The target is a MarR family transcriptional regulator from Martelella, or possibly one domain of it. The site spans two helical stretches and the loops and strands beside them, offering a mix of charged, aromatic and aliphatic side chains.

The target sequence is: MSAAAVTLFDKPAVAAPRSALTAAQREALRHVHTYRRHRNTLTGGWYLGPKFFKRATIAALVREGLVRREKNTIAGKDYRLELTMAGIMALEKLEKPDAR

The starting binder, an antibody Fv, is: VH: QVQLQQSGTELMRPGASVKISCKAFGYTLTDYPMNWMKQRPGQGLDWIGYIDFEDGYTTNNRKFKGKATLTVDRSSSTAYMELSSLTSEDSAVYYCARGRLVLRQLDYWGQGTLVTVSA VL: DIVLTQSPTYLAVSLGQRATISCRASESLNDIQMLYMHWYQQKPGQPPKLLIYRFSVLYSGIPARFSGSGSRTDFTLTINPVETDDVATYYCQQGKKYLITFGSGTKLEIK

Predicted starting complex, target first:
Amino acid sequence: MSAAAVTLFDKPAVAAPRSALTAAQREALRHVHTYRRHRNTLTGGWYLGPKFFKRATIAALVREGLVRREKNTIAGKDYRLELTMAGIMALEKLEKPDAR
Amino acid sequence: QVQLQQSGTELMRPGASVKISCKAFGYTLTDYPMNWMKQRPGQGLDWIGYIDFEDGYTTNNRKFKGKATLTVDRSSSTAYMELSSLTSEDSAVYYCARGRLVLRQLDYWGQGTLVTVSA
Amino acid sequence: DIVLTQSPTYLAVSLGQRATISCRASESLNDIQMLYMHWYQQKPGQPPKLLIYRFSVLYSGIPARFSGSGSRTDFTLTINPVETDDVATYYCQQGKKYLITFGSGTKLEIK
Repeated sequence: MSAAAVTLFDKPAVAAPRSALTAAQREALRHVHTYRRHRNTLTGGWYLGPKFFKRATIAALVREGLVRREKNTIAGKDYRLELTMAGIMALEKLEKPDAR
Repeated sequence: QVQLQQSGTELMRPGASVKISCKAFGYTLTDYPMNWMKQRPGQGLDWIGYIDFEDGYTTNNRKFKGKATLTVDRSSSTAYMELSSLTSEDSAVYYCARGRLVLRQLDYWGQGTLVTVSA
Repeated sequence: DIVLTQSPTYLAVSLGQRATISCRASESLNDIQMLYMHWYQQKPGQPPKLLIYRFSVLYSGIPARFSGSGSRTDFTLTINPVETDDVATYYCQQGKKYLITFGSGTKLEIK
């Protein structure tokens, strides 16, 4: 029995992010992209720019393969968050079309 | 239709400050950051920075740190750029442009604002 | 910061011929970074106008005679055939997640 390969791009969170992600998760995804300043807190939540997101919200984005932690090899530095290619594709699908 | 209208020509003395406006029409402002560019006569484009309409978050080119200050007024749908301590090097056309959030392409541009600083 | 060097600075092309404009990045771009490559047209006295985004995708309303291609460090805007309306200066743009830089520009003229 061979394992079925599931590509990151076939996941519901990438194919249909508006319905597959909660509002908090969609907002966090945008904030990871938009703001340079990320700060991890003692409870495991994150400030992404001016707004706080719970650990569970960020963990879900990591679990879905939309966000990864970028480790800084310099001692004492916090991790940063980065969009994966899947995260960029998902966020682009969430971007509103122009009003016409 | 999407449109960006900038304030008119500014004739300035060295050492002064100037504030340029960019009024946005025809779209939801909080969906798209506003970008600012500088173009000296006969030269290329320099990106100054961008600002988020929702919370006023900015990212500036290091080249313009301390020179350009970006703000927004959501109630009037207007973005502002203030240039401080003007010198002749600040004489240029300044553009605002709407940026797509994800890939940063600049899909709609204002008409430009000429700033001239007399030496 | 990524520096974008365009060549040639000036390009004179006969009507109906092909124009090829190059944009070279100072470092190799990965697949994500390549998506941030865009092209603009600027006619005298006008603001720039978006032509191509994601290095190869035509923006809405742009004629099919414009095309973009490239990978890694080397990106190309092609105009074929060149028409009188194409007299302009062309800029490439690269935007890392937080920073935008523009190429040096290429001025297209009709020979």

Residues are numbered sequentially along each chain, without an antibody numbering scheme. Every structure and binding outcome here comes from computation rather than experiment. Each mutant is built on, and compared with, the best design so far, called the template.

The light-chain Y98->H mutant shows essentially unchanged predicted binding. In CDR-L3, the tyrosine lies against target Y35 and R36 and hydrogen bonds to the Y35 backbone. Histidine gives up Y35 but stays against R36 and hydrogen bonds to it, which looks like an even trade. The starting design remains the template.

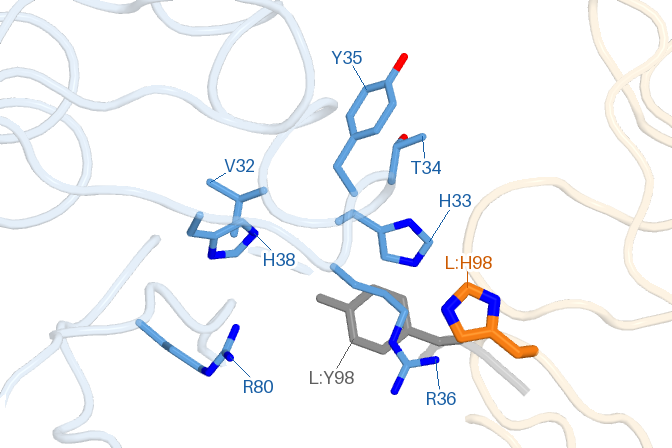
Light-chain Y98->H near target Y35 and R36, with the old side chain in gray, the new one in orange and target residues in blue. Only one of the repeated predictions is pictured each time, with dashes for its possible hydrogen bonds; the discussion ignores those that don't recur across predictions.

With heavy-chain D52->I, the binder is expected to bind more tightly. The CDR-H2 aspartate only grazes target T34 and Y35, whereas isoleucine settles against T34. A branched hydrocarbon probably suits threonine's methyl group better than a charge that is costly to shield from water. Nearby, heavy-chain Y57 gains a hydrogen bond to the target R37 backbone. This mutant becomes the template.

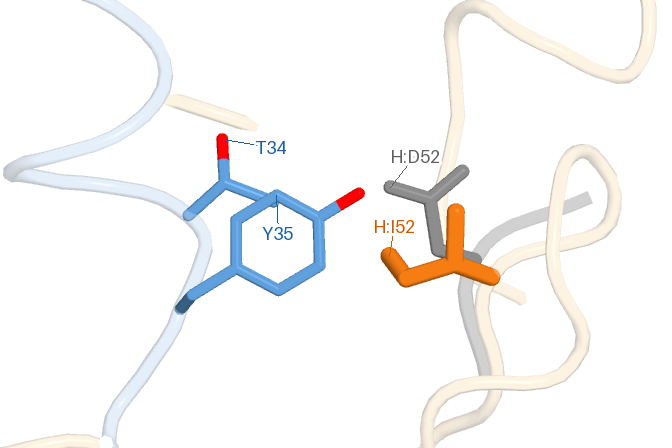
Heavy-chain D52->I beside target T34 and Y35.

What light-chain Y59->K produces is unaltered predicted binding. A lysine in CDR-L2 could in principle pair with target D98, but like the tyrosine it only skims that residue, and no salt bridge forms. The template stays.

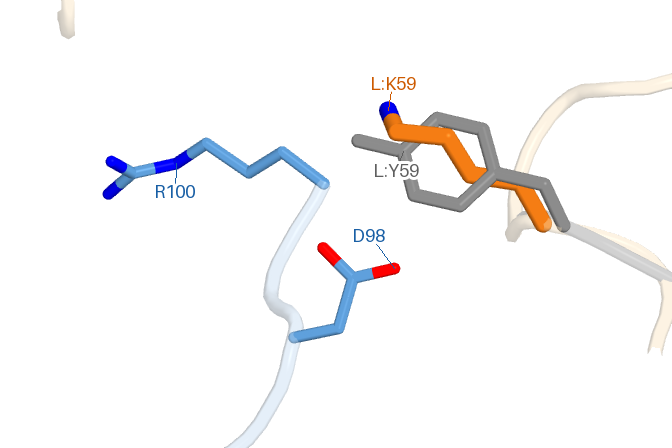
Light-chain Y59->K with target D98 and R100.

The mutant combining heavy-chain D31->Q and L101->Y shows about the same computed binding. In CDR-H1, glutamine still touches target K96 but loses aspartate's salt bridge. In CDR-H3, tyrosine keeps leucine's backbone hydrogen bonds and its contact with target R30, while exchanging T34 for L91. Neither mutation is kept.

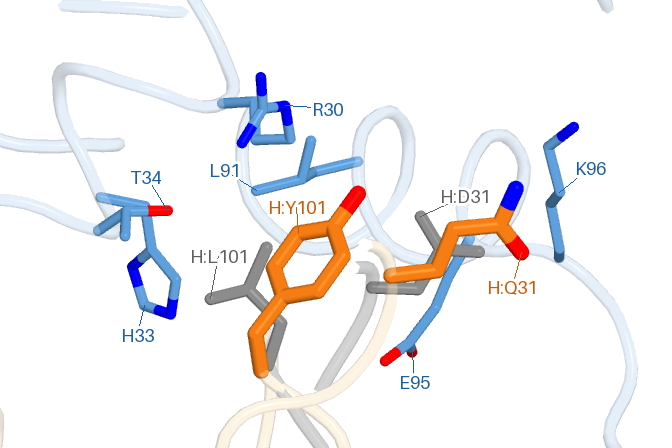
Heavy-chain D31->Q and L101->Y among target R30, T34, L91 and K96.

With heavy-chain Y27->P, the binder is expected to bind just as tightly. Neither residue makes lasting contact with the target from this CDR-H1 position, and small shifts elsewhere bring no net benefit. The template is unchanged.

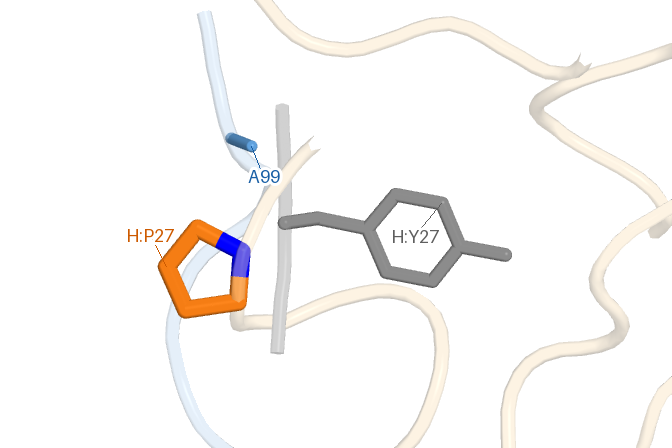
Heavy-chain Y27->P shown with target A99.

What light-chain Y36->F and Y98->H produce together is tighter predicted binding. In CDR-L1, phenylalanine drops the hydroxyl but keeps a ring against target H33. Histidine lies along target T34, Y35 and R36, giving up tyrosine's hydrogen bonds to R80 and the V32 and Y35 backbone. The contacts don't readily explain the gain, and since Y98->H was neutral on a different template, neither mutation can take sole credit. Both enter the template.

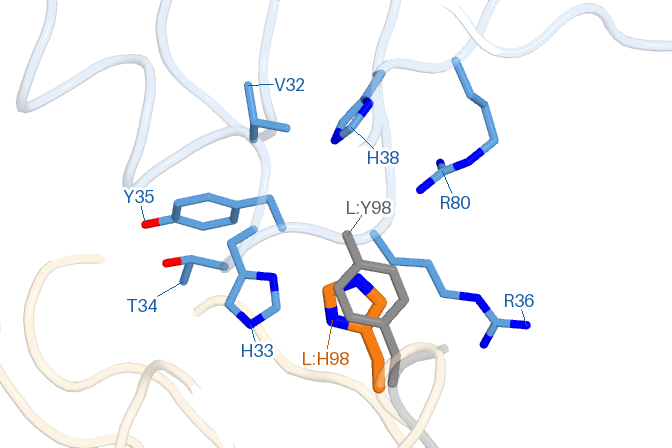
Light-chain Y98->H beside target T34, Y35, R36 and R80.

The light-chain H98->N and L99->P mutant shows sharply reduced predicted binding. Histidine's contacts with target T34, Y35 and R36 vanish, as does leucine's slight brush with R36. Losing the ring may leave this target loop uncovered, and proline may distort CDR-L3, but the two effects can't be separated. Both mutations are dropped.

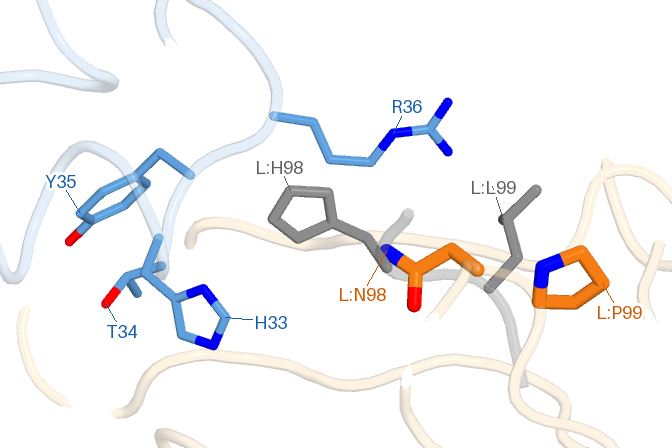
Light-chain H98->N and L99->P with target H33 through R36.

With heavy-chain Y57->E, the binder is expected to bind about as tightly as before. The CDR-H2 tyrosine rests on target Y35 and hydrogen bonds to the R37 backbone. Glutamate touches Y35, R36 and R37 and bonds to the R36 backbone instead, yet forms no salt bridge with either arginine. The template keeps its tyrosine.

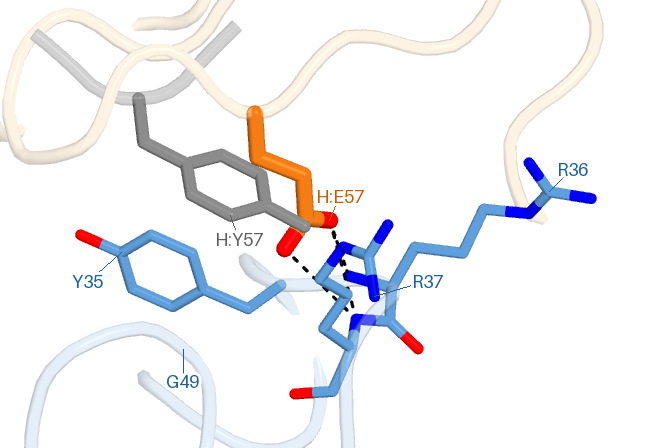
Heavy-chain Y57->E next to target Y35, R36 and R37.

What light-chain L99->I produces is no real change in modelled binding. Isoleucine sits against target R36, which leucine scarcely reaches, but this extra CDR-L3 contact seems to count for little. Leucine stays.

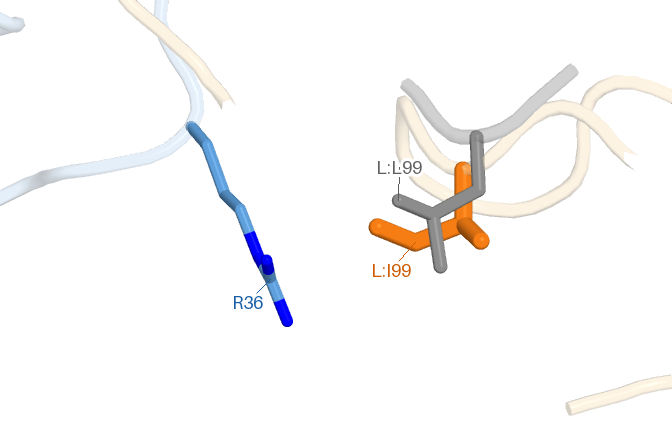
Light-chain L99->I beside target R36.

The mutant pairing heavy-chain R100->Y with light-chain H98->T shows reduced predicted binding. The CDR-H3 arginine forms salt bridges with target E95 and D98 and a hydrogen bond to the K96 backbone. Uncharged tyrosine merely leans on E95. Threonine, meanwhile, loses histidine's hold on target T34, Y35 and R36. Either loss could explain the decline, and the template stands.

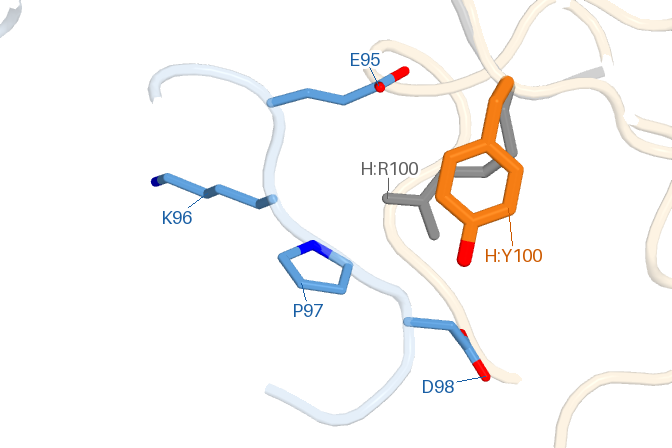
Heavy-chain R100->Y near target E95, K96 and D98.

With light-chain F36->I, the binder is expected to bind just as tightly. The contact with target H33 disappears, while light-chain I32 picks up target I88. The ring therefore seems dispensable, though with nothing gained, phenylalanine remains.

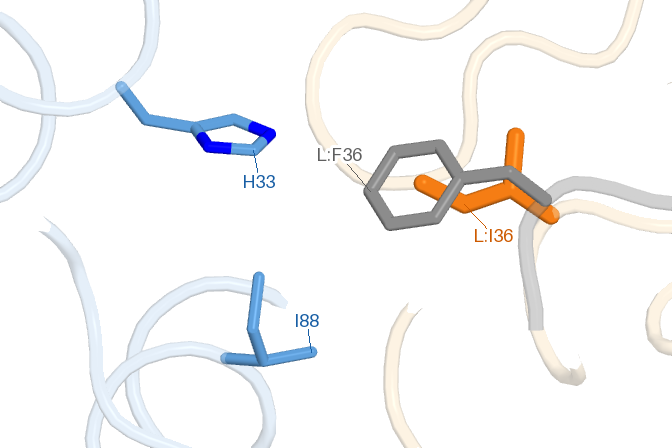
Light-chain F36->I with target H33 and I88.

What heavy-chain Y57->W produces is tighter predicted binding. Tryptophan gives up tyrosine's hydrogen bond to the target R37 backbone, but spreads across Y35, R37, G49 and P50. Flat rings fit well against glycine and proline, and that wider coverage, which neither tyrosine nor glutamate achieves, probably helps. Heavy-chain T59 and N60 also engage target R36, and light-chain H98 hydrogen bonds to the target H33 backbone. This mutant is the new template.

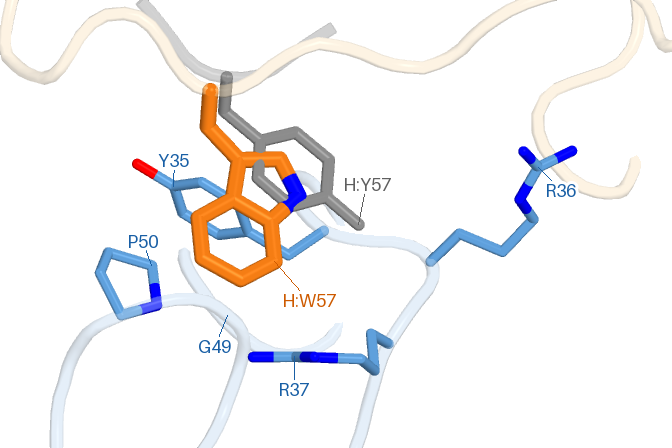
Heavy-chain Y57->W with target Y35, R37, G49 and P50.

The mutant carrying heavy-chain D31->G and light-chain D31->E shows unchanged predicted binding. Glycine removes the salt bridge to target K96, while the longer glutamate in CDR-L1 reaches target M85, which aspartate hardly meets. The effects may be small or may cancel. Neither mutation is carried forward.

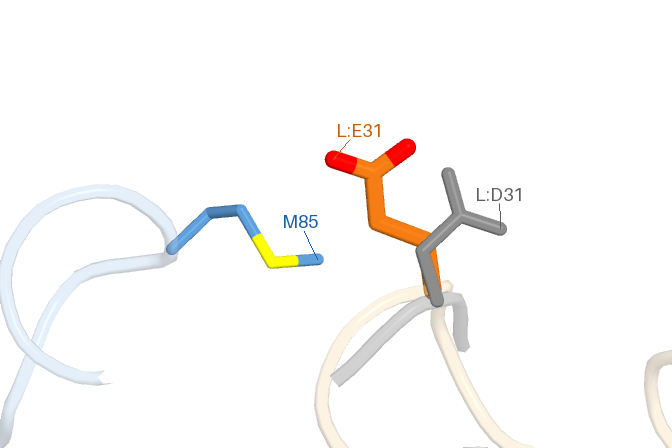
Light-chain D31->E beside target M85.

With heavy-chain D55->H and R100->Y, the binder is expected to bind far less tightly. In CDR-H2, aspartate lies against target Y35 and hydrogen bonds to it, while histidine is almost out of contact. Tyrosine again forfeits arginine's salt bridges to target E95 and D98. Both mutants containing R100->Y fare worse, which casts suspicion on it, though it is never tested alone. The template is retained.

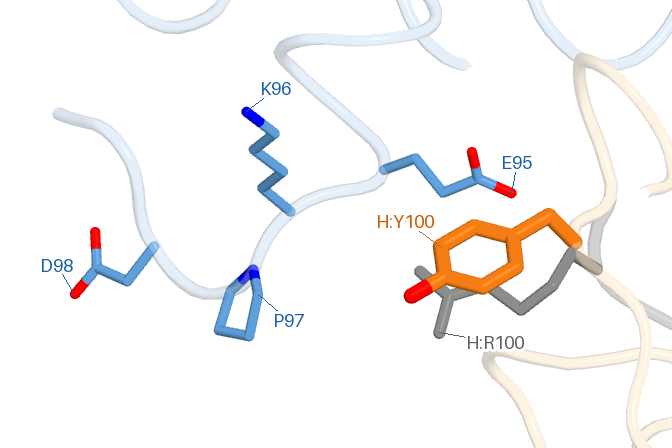
Heavy-chain R100->Y shown with target E95 through D98.

What heavy-chain V102->I produces is much weaker predicted binding. The CDR-H3 valine nestles among target I88, L91, E92 and E95, with backbone hydrogen bonds to H33 and E95. Isoleucine loses the I88 contact and the bond to E95. Heavy-chain L101 also loses its backbone bond to target E95, and heavy-chain R100 its salt bridge to target D98. The extra carbon apparently overfills a snug space and displaces the loop. Valine stays.

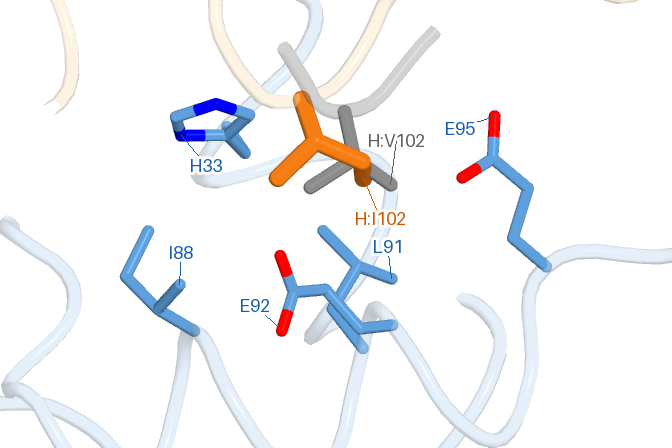
Heavy-chain V102->I among target H33, I88, L91, E92 and E95.

The best design overall carries heavy-chain D52->I and Y57->W with light-chain Y36->F and Y98->H. Its interface is modelled with confidence, and its predicted binding is far better than that of the starting design.

Its sequence is: VH: QVQLQQSGTELMRPGASVKISCKAFGYTLTDYPMNWMKQRPGQGLDWIGYIIFEDGWTTNNRKFKGKATLTVDRSSSTAYMELSSLTSEDSAVYYCARGRLVLRQLDYWGQGTLVTVSA VL: DIVLTQSPTYLAVSLGQRATISCRASESLNDIQMLFMHWYQQKPGQPPKLLIYRFSVLYSGIPARFSGSGSRTDFTLTINPVETDDVATYYCQQGKKHLITFGSGTKLEIK

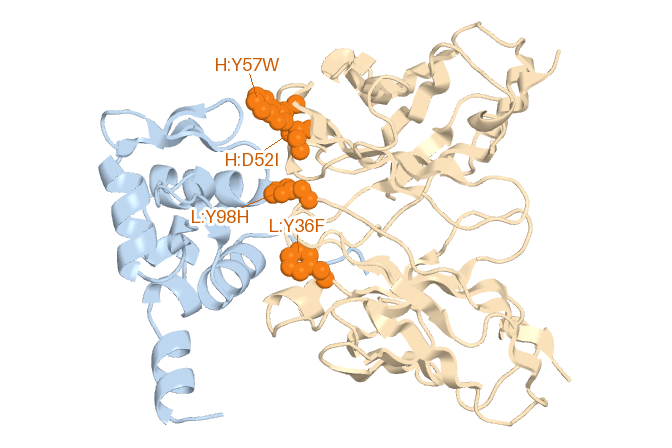
The final complex, with the target in pale blue, the binder in pale orange and side chains that differ from the start as orange spheres.

For this target, the predictions favor a compact valine at heavy-chain 102, tucked against target I88, L91, E92 and E95. Beside it, they point to arginine at heavy-chain 100 to pair with target E95 and D98. On the other side of the site, they favor nonpolar bulk: isoleucine at heavy-chain 52 against target T34 and Y35, and tryptophan at heavy-chain 57 reaching target G49 and P50. On evidence from paired mutations, they also support aspartate at heavy-chain 55 to hydrogen bond with target Y35, and a ring such as histidine at light-chain 98 against target Y35 and R36.

The clearest thing to avoid is enlarging heavy-chain 102. Removing the charge at heavy-chain 100, or replacing the light-chain 98 ring with a small polar residue, also looks risky, as does proline at light-chain 99. Adding a charge near an opposite one brings no predicted gain at heavy-chain 57 or light-chain 59, where no salt bridge forms.